Interviewer: This site on rat mitochondrial ribosome-recycling factor mixes charged, polar and greasy side chains across helices, strands and loops. A binder has to cover the greasy ones without burying polar groups unpartnered. Ours is a 73-residue minibinder with two helices.

The target sequence is: ATKKAKAKGKGQPQARVNINTALVEDIISLEEVDEDMKSVMEALKDNFNKTLNIRTAPGSLDHITVVTADGKLALNQIGQISMKSPQLILVNMASFPECTAAAIKAIRESGMNLNPEVEGTLIRVPIPKVTREHREMLVKLAKQNTNKAKENLRKVRTNAMNKLKKSKDKTSEDTIRLIEKQISQMADDTVAELDRHLAAKTKELLG

The starting binder is: GLTEEEFERQMRELLREFQREMDEIEARLEAARDDDDDDDDDEIDALMDELMMLMNEFLFRMNQIYYQYYEGQ

Designer: Every structure and binding effect here is a computational prediction, not a measurement.

Interviewer: Which way does affinity move with leucine 51 to serine, methionine 62 to aspartate and tyrosine 70 to valine, all in the binder's second helix?

Designer: The starting binder has no reliable placement on the target, so their original contacts are unknown. Predicted affinity moves downward, and the variant doesn't settle either. Losing hydrophobic surface might matter, but no single substitution can be blamed.

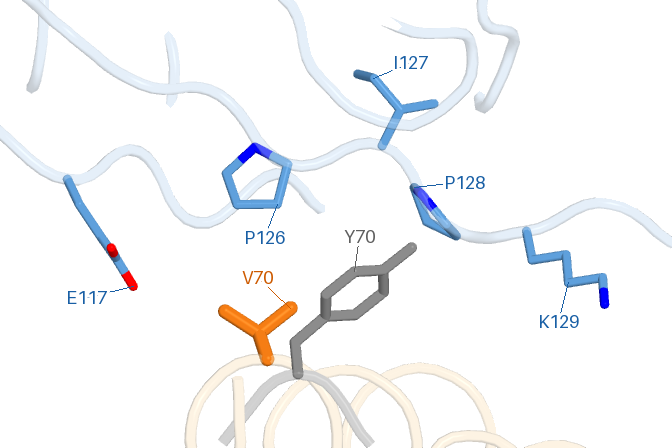
Tyrosine 70 to valine near target Pro126 and Pro128, with the old side chain gray, the new one orange and target residues blue. In every panel, a dashed line is a polar contact in that particular model; only those that persist from model to model count as bonds in the text.

Interviewer: Would isoleucine 44 to valine, leucine 51 to tryptophan and phenylalanine 58 to asparagine bind better or worse than the start?

Designer: These second-helix residues also lack known partners. Worse, by prediction. The placement stays uncertain, so contacts offer no explanation.

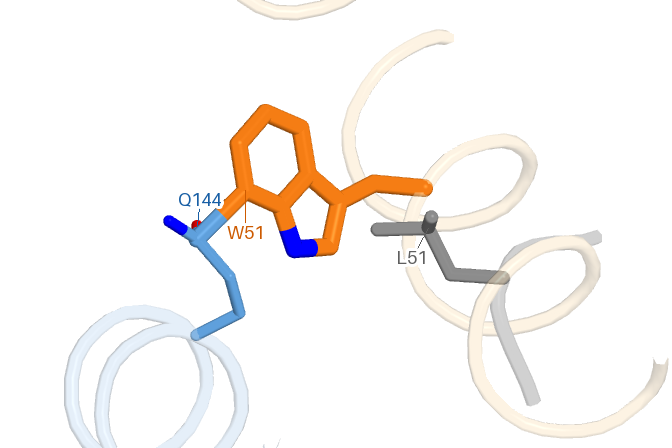
Leucine 51 to tryptophan, with target Gln144.

Interviewer: Rate tyrosine 70 to alanine alone: helps, hurts or neutral?

Designer: Tyr70 sits near the binder's end, its contacts undefined. The prediction is neutral. With neither version docked convincingly, the ring seems dispensable for now.

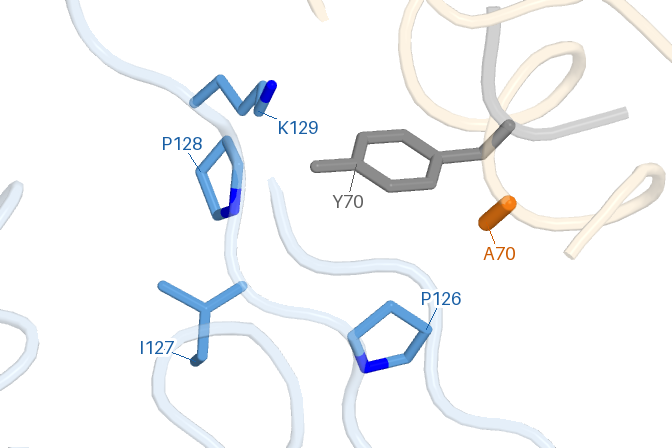
Tyrosine 70 to alanine, with target Pro126, Ile127, Pro128 and Lys129.

Interviewer: Could tyrosine 66 to isoleucine weaken the interaction?

Designer: Tyr66, one turn earlier, has no assignable contacts either. Weakening is unlikely; modelled binding stays similar, and the branched replacement brings no definite docking.

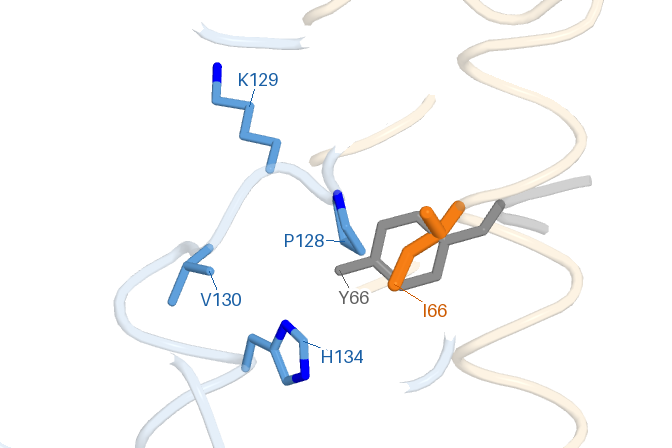
Tyrosine 66 to isoleucine, with target Pro128, Val130 and His134.

Interviewer: Where does leucine 15 to tyrosine take the affinity?

Designer: Leu15 is in the first helix, with unknown partners. Nowhere; computed affinity stays put, and the binder's position remains unresolved despite the added ring.

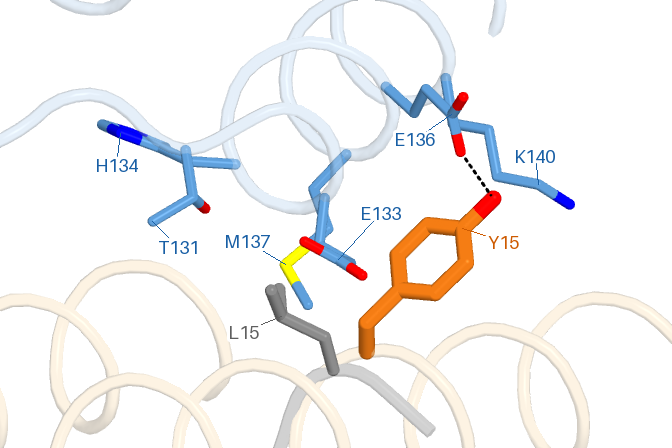
Leucine 15 to tyrosine, with target Glu133, His134 and Met137.

Interviewer: Is methionine 48 to leucine better or worse?

Designer: I can't say what this second-helix methionine touches yet. Predicted binding is worse. Leucine is branched and less flexible, which might fit poorly, but there is no dependable complex to check that against.

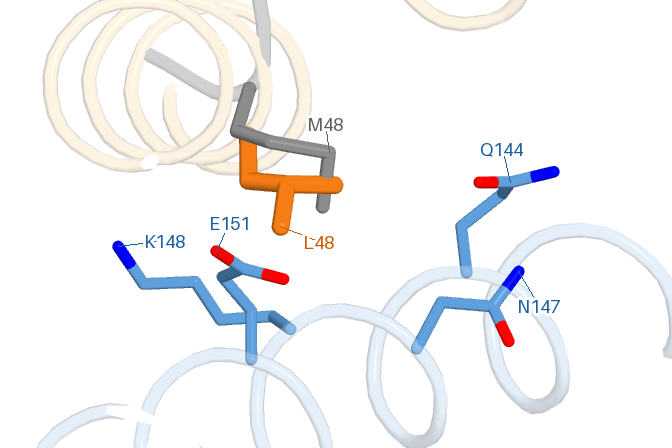
Methionine 48 to leucine, with target Gln144, Asn147, Lys148 and Glu151.

Interviewer: How do you rate glutamate 8 to aspartate, phenylalanine 18 to methionine and aspartate 42 to alanine?

Designer: The first two lie in the first helix and the third in the second, all without established contacts. Together they are predicted to be neutral, and docking remains unclear. The start is still the working design.

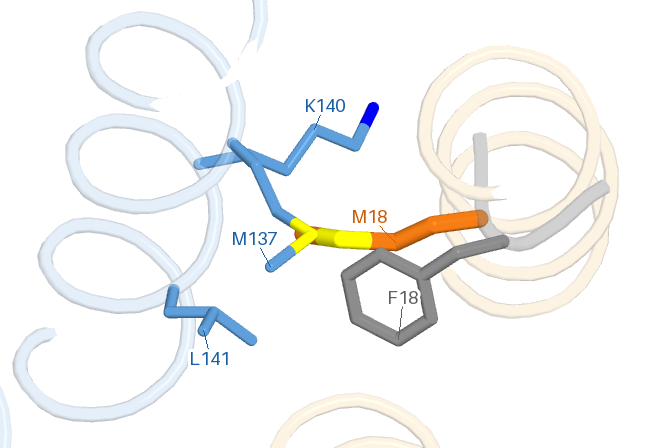
Phenylalanine 18 to methionine, with target Met137, Lys140 and Leu141.

Interviewer: Might tyrosine 67 to glutamate weaken binding?

Designer: Tyr67 lies late in the second helix, partners unknown. Unlikely; it is predicted to strengthen binding, and this becomes the working design. The binder now takes a definite position, yet Glu67 makes no lasting contact with the target, so its contacts don't explain the gain.

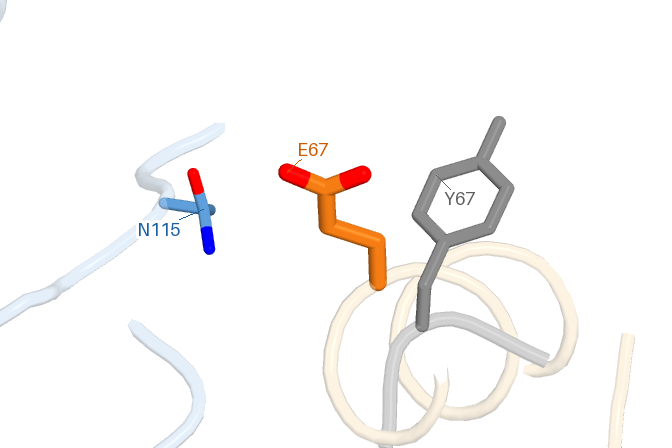
Tyrosine 67 to glutamate, with target Asn115.

Interviewer: Which direction does affinity go with methionine 55 to glutamine?

Designer: Met55, midway along the second helix, rests against the target's Leu141. Predicted affinity goes sharply upward, and we keep the substitution. Gln55 still meets Leu141 and adds hydrogen bonds to target Gln144 and Asn145, while binder Met52 gains contact with Gln144. Glutamine probably suits this border between greasy and polar surface, with a carbon stem for the leucine and an amide tip for the two amides.

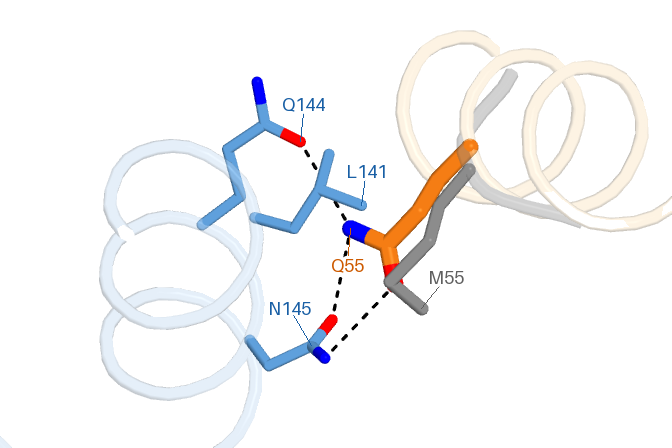
Methionine 55 to glutamine, with target Leu141, Gln144 and Asn145 and the old binder overlaid on the new pose.

Interviewer: Would tyrosine 66 to threonine bind better or worse than this working design?

Designer: Tyr66 now lies against the target's Arg55 and His134. Far worse, the predictions say. Thr66 holds no persistent contact, the binder shifts, and its Met52 leaves target Gln144. Binder Arg33 also approaches target Arg154, a like charge. With these neighbours, threonine seems too short to replace the ring.

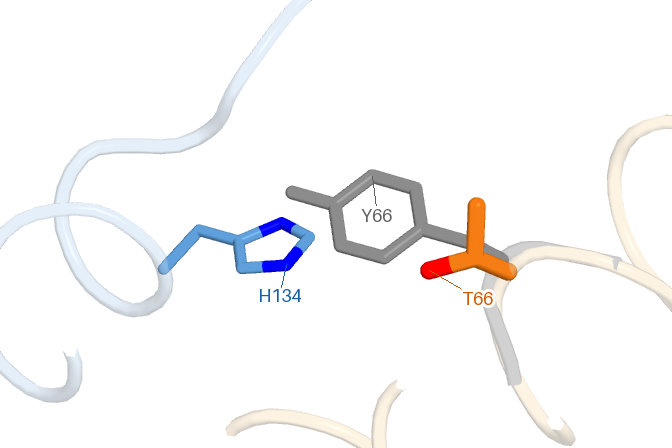
Tyrosine 66 to threonine, with target His134 and the old binder overlaid on the new pose.

Interviewer: Does glutamine 55 to glycine help, hurt or do neither?

Designer: Gln55 touches target Leu141 and hydrogen-bonds to Gln144 and Asn145. The swap hurts predicted binding badly. Gly55 only grazes Leu141 and Gln144, and the binder moves. Its first helix gains some contacts but loses others, including the salt bridge from Glu26 to target Lys140. The missing side chain is the likely cause, though glycine can also loosen a helix.

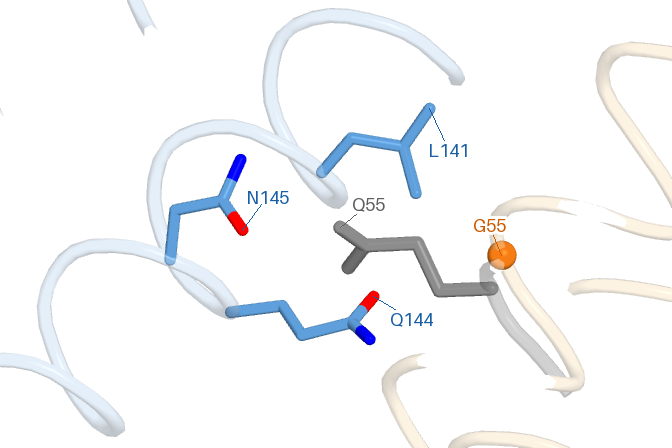
Glutamine 55 to glycine, with target Leu141, Gln144 and Asn145.

Interviewer: Could arginine 33 to glutamine weaken the interaction?

Designer: Arg33, in the first helix, forms a salt bridge with target Glu151. Probably not; expected binding stays similar, and we retain arginine. Gln33 finds no regular partner. Binder Met48 picks up Glu151, while Met52 loses target Lys148. The bridge may be worth little, or the repacking may compensate.

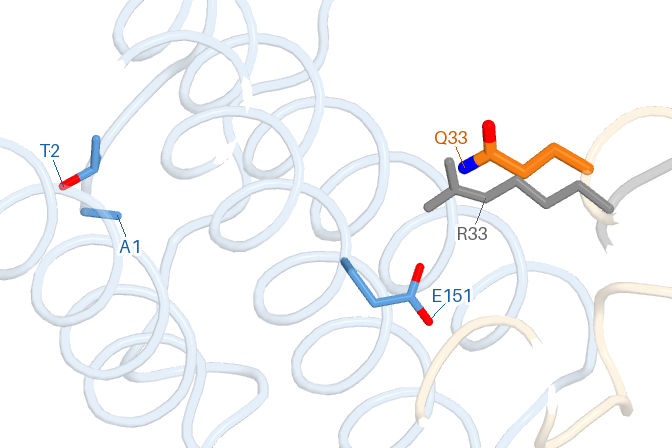
Arginine 33 to glutamine, with target Ala1, Thr2 and Glu151.

Interviewer: Which way does glutamine 55 to alanine move affinity?

Designer: Again we begin with the Leu141 contact and the hydrogen bonds to Gln144 and Asn145. Steeply downward, as computed. Ala55 still touches Leu141 but cannot make those bonds, and other contacts rearrange. Alanine favors helices, so backbone looseness hardly explains this loss. Methionine, glycine and alanine all lack the amide, which points to its hydrogen bonds.

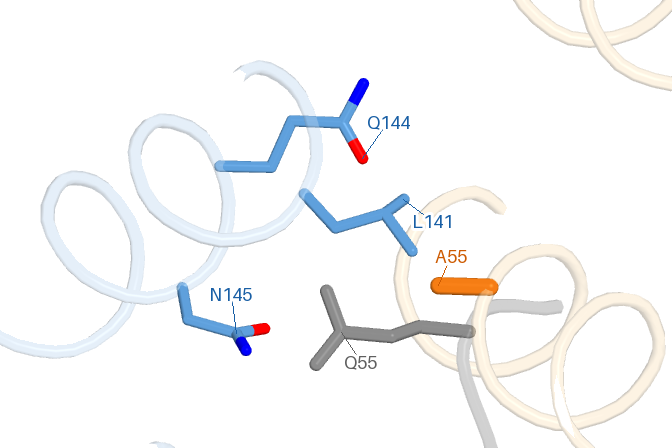
Glutamine 55 to alanine, with target Leu141, Gln144 and Asn145.

Interviewer: Better or worse with aspartate 36 to asparagine, aspartate 45 to proline and aspartate 49 to glutamate?

Designer: Asp36, in the connecting loop, has no consistent partner. In the second helix, Asp45 pairs with target Lys155 while sitting near the like-charged Glu151, and Asp49 pairs with Lys148. Predicted binding is far worse, and the binder loses its defined placement. Proline removes a charge and can disrupt a helix, making it a suspect, but its effect isn't isolated.

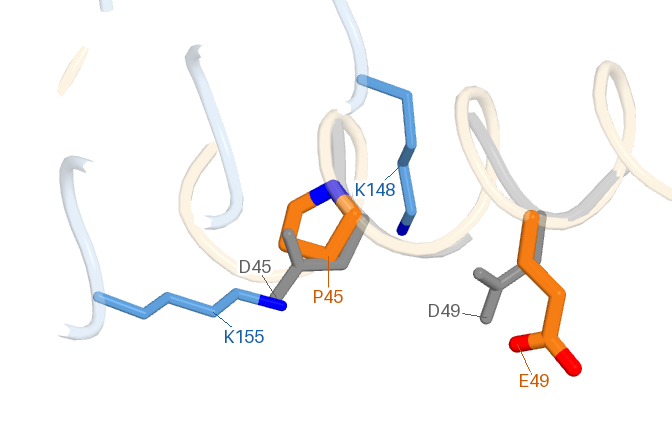
Aspartate 45 to proline and aspartate 49 to glutamate, with target Lys148 and Lys155 and the variant overlaid on the earlier pose.

Interviewer: How would you rate tyrosine 66 to threonine, tyrosine 69 to tryptophan and tyrosine 70 to alanine together?

Designer: Tyr66 contacts target Arg55 and His134, Tyr69 touches Pro128, and Tyr70 lies against Ala57, Met112 and Pro128. The combination helps in the predictions and becomes the working design. The binder shifts, letting Thr66 hydrogen-bond to target Asn113 and touch Pro128. Trp69 spreads over Pro126, Ile127 and Pro128, while Ala70 and Gln73 meet Pro126, and Glu67 reaches Asn115.

A broad ring suits prolines, and smaller neighbours may let it approach. Thr66 alone fared far worse, so its value apparently depends on context, but no one substitution can take the credit.

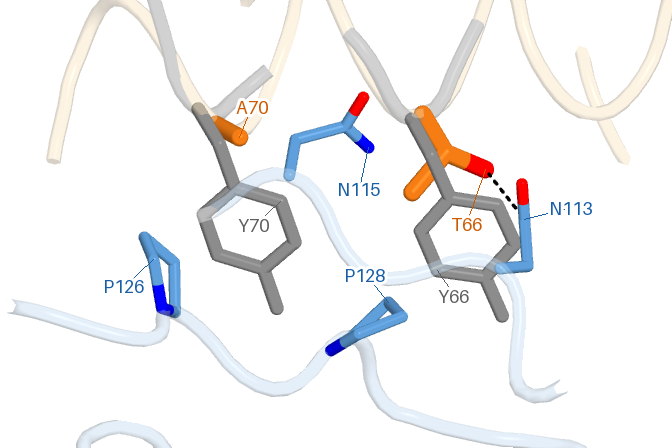
Tyrosine 70 to alanine and tyrosine 66 to threonine, with target Asn113, Asn115, Pro126 and Pro128 and the old binder overlaid on the new pose.

Interviewer: Which design is best overall?

Designer: That last one, carrying Gln55, Thr66, Glu67, Trp69 and Ala70. It is predicted to bind far better than the start, with a confidently modelled interface.

Its sequence is: GLTEEEFERQMRELLREFQREMDEIEARLEAARDDDDDDDDDEIDALMDELMMLQNEFLFRMNQITEQWAEGQ

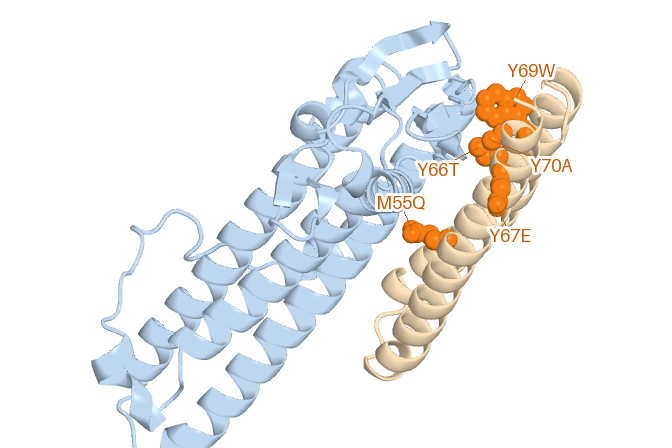
The final complex, with the target pale blue, the binder pale orange and side chains that differ from the start as orange spheres.

Interviewer: So what does this target want from a binder?

Designer: The predictions most clearly favor glutamine at binder position 55, touching target Leu141 while hydrogen-bonding to Gln144 and Asn145. Around it, hydrophobic Leu15, Met22, Phe58, Leu59 and Met62 cover the target's His134, Met137 and Leu141. Acidic Asp23 and Glu26 meet target Lys140, Asp49 meets Lys148, and Asp45 meets Lys155, though none of these pairs is tested singly.

Near the target's proline-containing loop, the predictions favor Thr66, Trp69 and Ala70 as a set, with glutamate at 67, while Arg33 appears replaceable. They argue against glycine or alanine at 55, threonine at 66 without its accompanying substitutions and, more tentatively, leucine at 48 or proline at 45.